# Fitting a Nanobody to a Helix-Turn-Helix Regulator

A phenylalanine at the end of a helix offered its aromatic ring to a nanobody (VHH) designed against this target, a helix-turn-helix transcriptional regulator from Gammaproteobacteria. All structures and binding effects described here were computed, not measured.

Target sequence: MQDYIGMRLREERERLGLSQAALGEIGGVKKLTQLNYEKGERSPDSSYLCAISKFGADVQFIVTGIRTSEALNADEQELLTLFRKAPLAVKAAALAALTAGSSSNASISVSGQGNRVAGRDFNENKK

Starting nanobody: QVQLQESGGGLVQAGGSLRLSCAASGRTDSLIWMGWFRQAPGKEREFVTAIFGGDDSTNYADSVKGRFTISRDNAKNTAYLQMNSLKPEDTAVYYCAGLVRDRSGRYPGPIYWGQGTQVTVSS

Residues are numbered sequentially along each chain, without an antibody numbering scheme. In the starting model, binder residues W33, F47, A50, F52 and N59 surrounded that phenylalanine, target F55. The binder's framework also met target residues L18, S19, A22, E25, I26 and K31, while CDR3 reached L16, T68, S69 and A71. Each variant carried one substitution in the incumbent, the best design so far, and was compared with it.

## 1. F52M

F52M left predicted binding essentially where it was. In CDR2, methionine lay against target K54 and F55 as phenylalanine had, and binder P108 gained contact with target G56. A flexible hydrophobic chain could apparently stand in for the ring, but the incumbent kept F52.

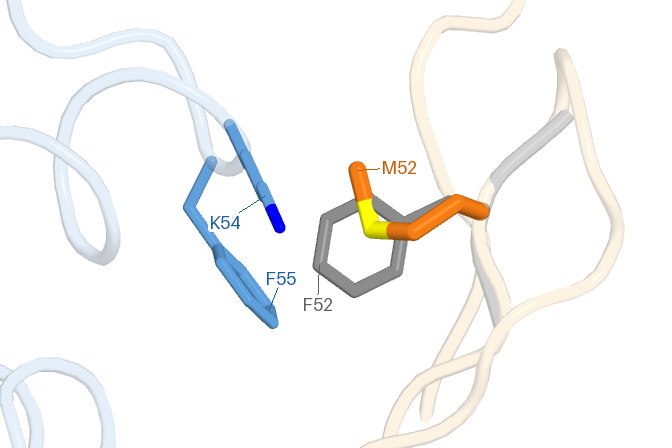
F52M beside target K54 and F55, with the old side chain gray, the new one orange and target residues blue. Only one of the repeated predictions is pictured each time, with dashes for its possible hydrogen bonds; the text follows the consensus of the predictions, so the two can differ.

## 2. W33I

With W33I, the binder appeared in the prediction to hold the target less tightly. In CDR1, tryptophan had rested against target F55 and hydrogen-bonded to its backbone. Isoleucine is smaller and has no side-chain donor, and the variant could not be placed reliably. W33 stayed.

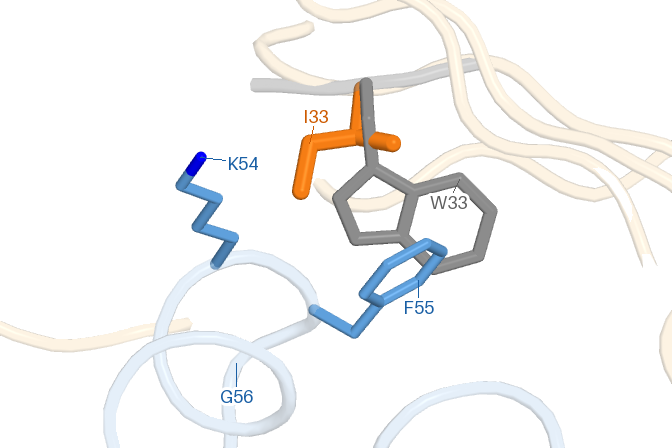
W33I with target K54, F55 and G56.

## 3. W33F

The W33F variant looked like a worse binder than the incumbent in the model. Phenylalanine kept an aromatic ring but lacked the indole NH, and its binding geometry was uncertain. Aromatic character alone seemed insufficient, though either lost size or the lost hydrogen bond could have been responsible.

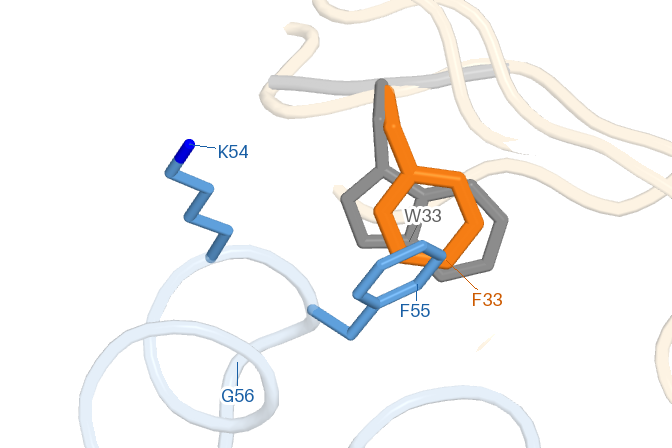
W33F with target K54, F55 and G56.

## 4. A50S

With A50S in place, the target was predicted to be engaged less well. The CDR2 alanine's methyl group had touched target F55, whereas serine gave no dependable complex. A hydroxyl may have been costly to bury beside the nonpolar ring, and alanine was retained.

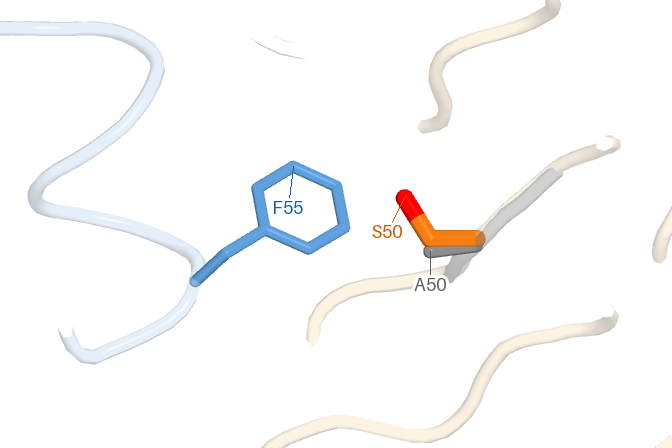
A50S next to target F55.

## 5. A50M

A50M underperformed the incumbent in predicted binding. Methionine preserved nonpolar character but added considerable length, and its position against target F55 could not be established. Together with serine, it suggested a snug space suited to a side chain both small and nonpolar.

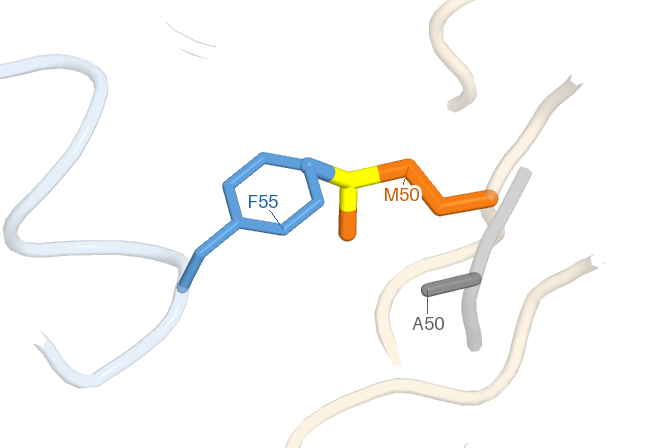
A50M next to target F55.

## 6. L99I

Given L99I, the variant was expected to fall short of the incumbent. This CDR3 leucine had only grazed target F55 and G56, yet its isomer left the docking uncertain. Isoleucine branches closer to the backbone, which may have disturbed the base of the loop. L99 remained.

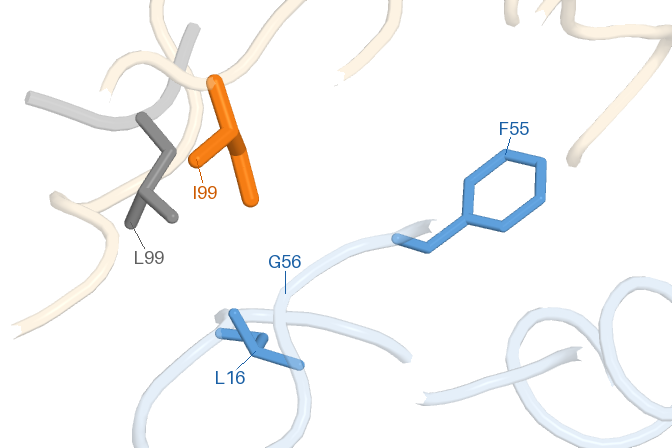
L99I with target L16, F55 and G56.

## 7. F52A

F52A pushed predicted binding downward. Alanine removed the ring that had covered target K54 and F55, and no trustworthy arrangement emerged. Since methionine had been tolerated, the position probably needed hydrophobic bulk more than aromaticity.

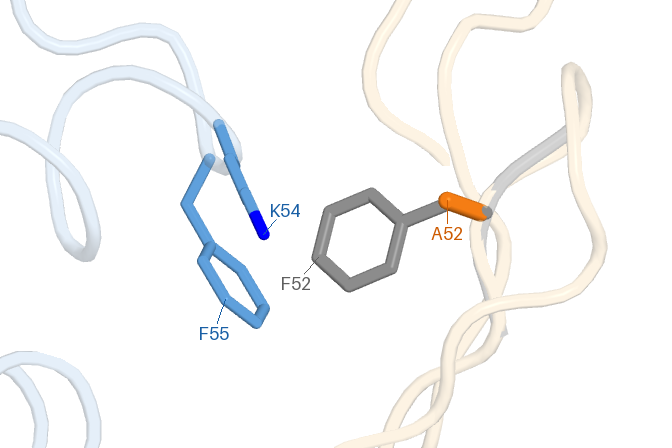
F52A with target K54 and F55.

## 8. W33D

With W33D, the binder appeared to bind less tightly in the model. Aspartate put a small, charged group where the indole had met target F55, and the complex was poorly defined. Like isoleucine and phenylalanine, it could not supply tryptophan's combination of a broad surface and a hydrogen-bond donor.

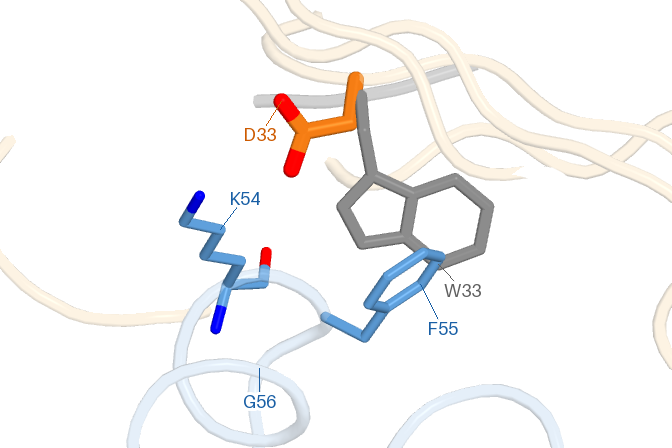
W33D with target K54, F55 and G56.

## 9. I111F

The I111F variant looked, by prediction, like a weaker binder than the incumbent. Isoleucine in CDR3 had nestled against target L16, but the phenylalanine variant had no reliable placement. The larger, rigid ring may have fitted this aliphatic patch poorly. The starting design was still the incumbent.

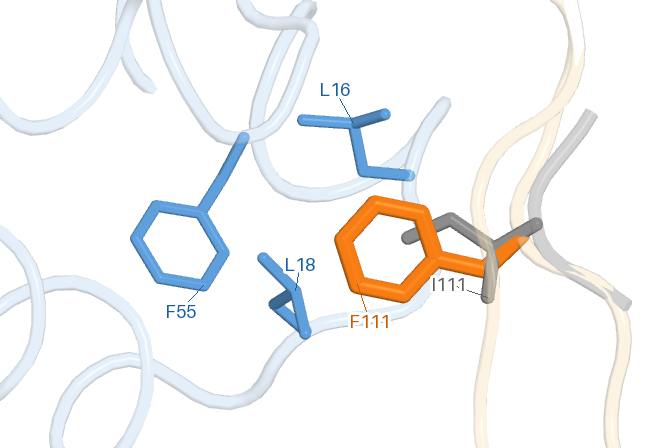
I111F with target L16, L18 and F55.

## 10. G105Y

With G105Y in place, the target was predicted to be engaged better. The CDR3 glycine had made no lasting contact, whereas tyrosine reached target A71. The ring plausibly added buried surface, and replacing glycine may also have restrained the loop. This variant became the incumbent.

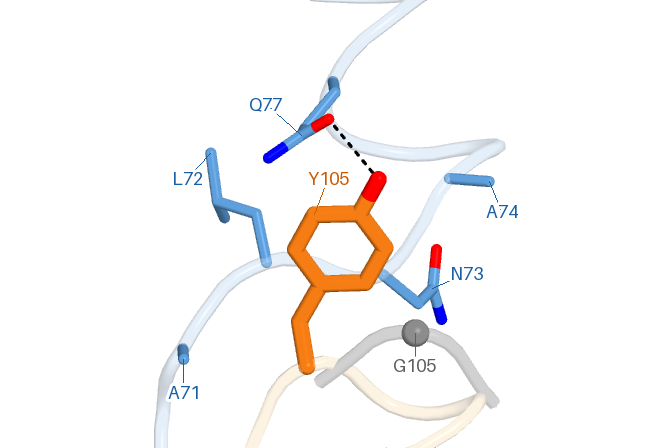
G105Y with target A71, L72, N73, A74 and Q77.

## 11. R106E

R106E roughly matched the incumbent in predicted binding. The CDR3 arginine had leaned against target S69, while glutamate made no persistent contact. Neither that contact nor the positive charge seemed to matter much, and R106 was kept.

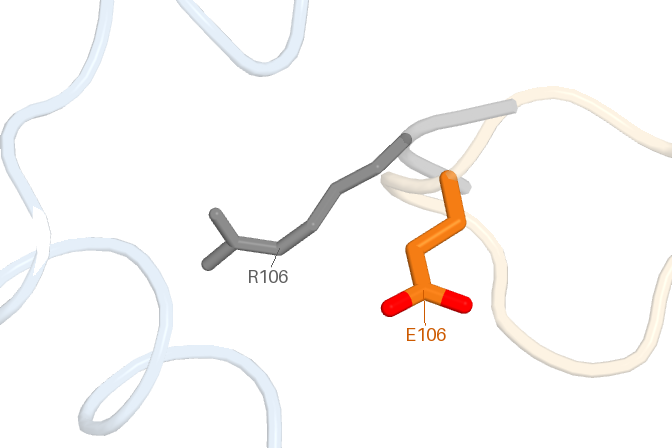
R106E, with no target residue close enough to be drawn.

## 12. G53W

Given G53W, the variant was expected to surpass the incumbent. Neither glycine nor tryptophan at this CDR2 position touched the target consistently, and binder F47 lost its contact with target A22. The contacts did not explain the gain, although an effect on loop shape was possible. W53 was carried forward alongside Y105.

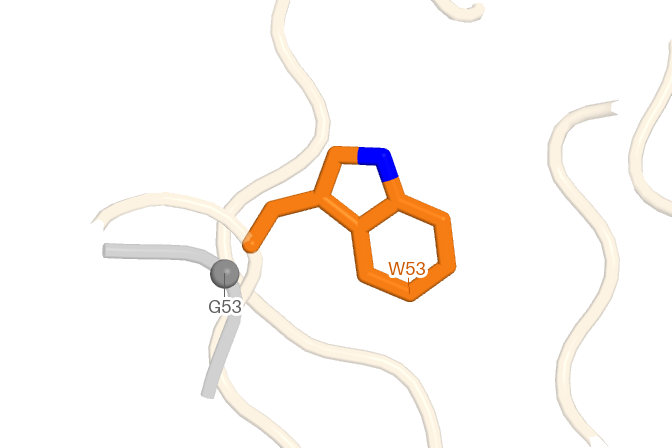
G53W, with no target residue close enough to be drawn.

## 13. I32T

I32T drove predicted binding sharply downward. The CDR1 isoleucine had only brushed target K54; threonine instead met target E25 as the binder shifted its pose. The new contact thus belonged to a different docking arrangement. Isoleucine, which was retained, may have supported the loop that presented neighboring W33.

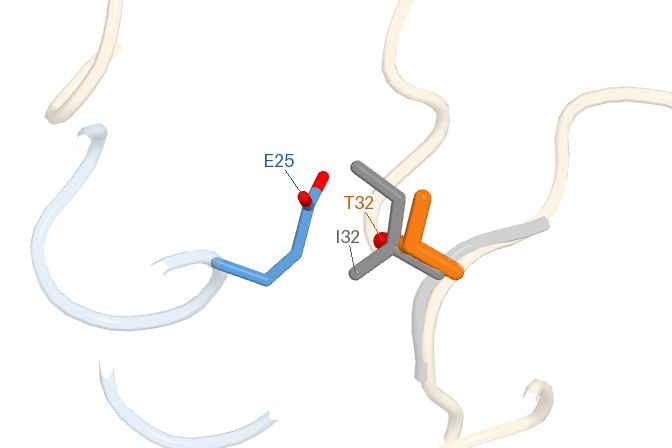
I32T beside target E25.

## 14. L99I

With L99I, now made in the incumbent carrying W53 and Y105, the binder again appeared to bind less tightly in the model. Leucine's light contacts with target F55 and G56 gave way to equally light ones with L16 and F55. Losses in two backgrounds suggested that side-chain shape mattered here.

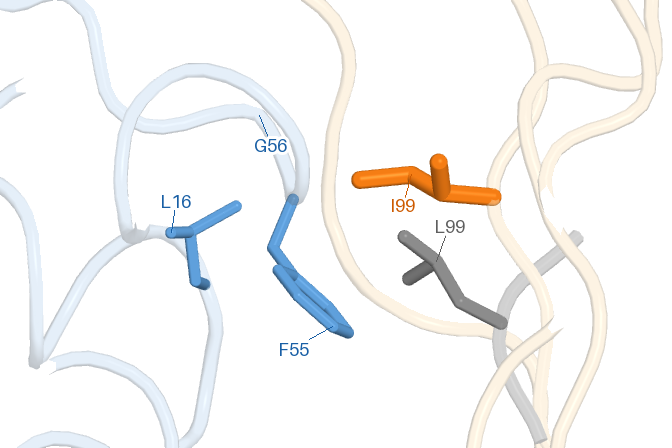
L99I in the W53/Y105 background, with target L16, F55 and G56.

## 15. L99V

The L99V variant looked like a far worse binder in the prediction. Valine replaced the leucine bordering target F55 and G56, and no convincing complex formed. It shares isoleucine's branching near the backbone and is shorter, so both fit and reach may have suffered. L99 stayed.

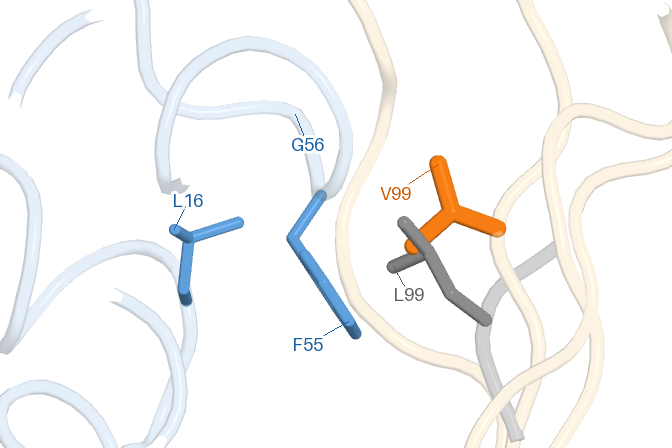
L99V with target L16, F55 and G56.

## 16. G54D

With G54D in place, predicted engagement of the target improved. Neither residue at this CDR2 position made a sustained target contact, though binder Y107 in CDR3 gained one with target A57. No salt bridge accounted for the result, so the benefit was presumably indirect, perhaps through a less flexible loop. D54 joined the incumbent.

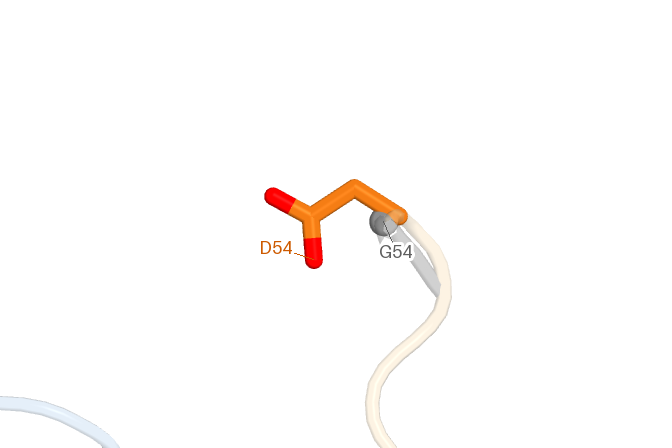
G54D, with no target residue close enough to be drawn.

## 17. P110Y

P110Y outperformed the incumbent in predicted binding. Tyrosine, like proline, only skimmed target R15, but the surrounding CDR3 contacts changed. Binder L99 settled against target G56, and binder Y107 exchanged target A57, D58 and T68 for R15 and R67. Removing proline's backbone constraint may have let the loop seat better. Y110 was carried forward.

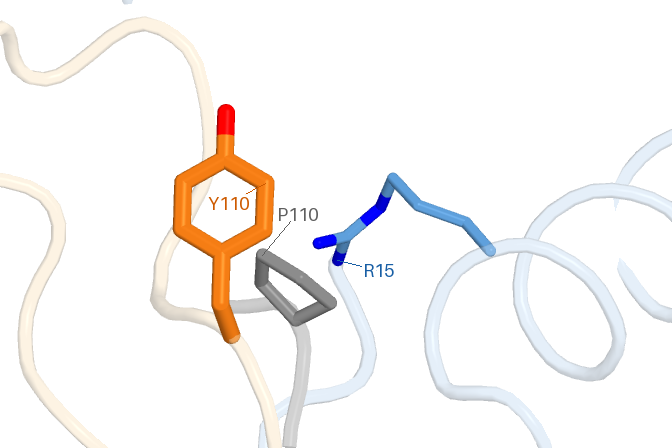
P110Y beside target R15.

## 18. R103H

Given R103H, the variant was expected to roughly equal the incumbent. The CDR3 arginine had made glancing contact with target T81, and histidine made similarly faint contacts with L72 and Q77. One marginal interaction apparently replaced another, and R103 was kept.

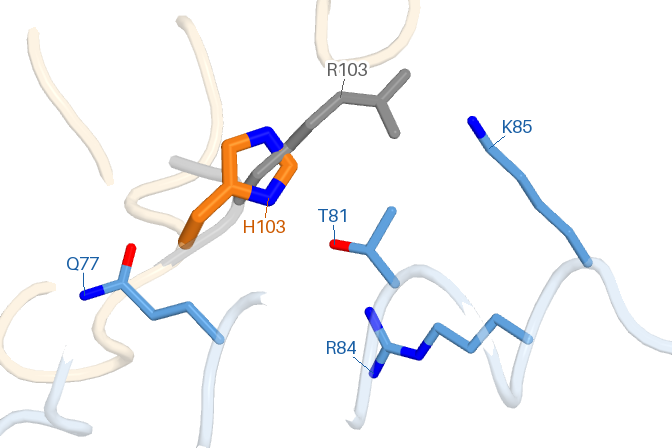
R103H with target Q77, T81, R84 and K85.

## The resulting design

The best design was variant 17, which combined G53W, G54D, G105Y and P110Y. It was predicted to bind far better than the starting nanobody, with a confidently modelled interface.

Final sequence: QVQLQESGGGLVQAGGSLRLSCAASGRTDSLIWMGWFRQAPGKEREFVTAIFWDDDSTNYADSVKGRFTISRDNAKNTAYLQMNSLKPEDTAVYYCAGLVRDRSYRYPGYIYWGQGTQVTVSS

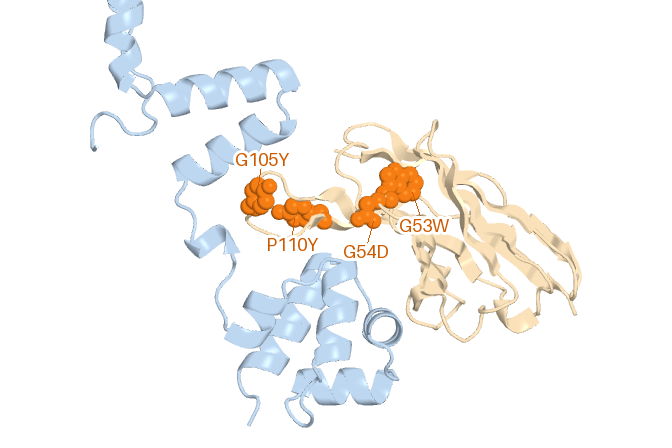
The final complex, with the target pale blue, the binder pale orange and the side chains at G53W, G54D, G105Y and P110Y as orange spheres.

## What this target wants

The predictions favored a closely fitted, largely nonpolar enclosure for target F55. On the binder, that meant tryptophan at 33 for packing and a hydrogen bond to the target backbone, small alanine at 50, a bulky hydrophobic residue at 52 (phenylalanine or methionine), and leucine at 99. Binder I111 suited the neighboring target leucines, L16 and L18.

The framework supplied another part of the modelled interface, although no variant tested it. Binder F37, F47 and W113 covered target L18, A22 and I26 between them, binder E44 formed a salt bridge with target K31, and the backbones of binder R45 and D62 hydrogen-bonded to target S19 and E25.

The predicted gains came from replacing glycine or proline in the binder's loops. Tyrosine was favored at 105, where it finally lay against target L80, and at 110, while W53 and D54 helped without steady contacts of their own. Positions 103 and 106 each tolerated the one alternative tried.

The predictions argued against replacing binder W33, enlarging A50 or making it polar, trimming F52 to alanine, putting isoleucine or valine at 99, or putting phenylalanine at 111. They also argued against threonine at 32: as at 99, a residue that made little contact with the target could still be costly to change.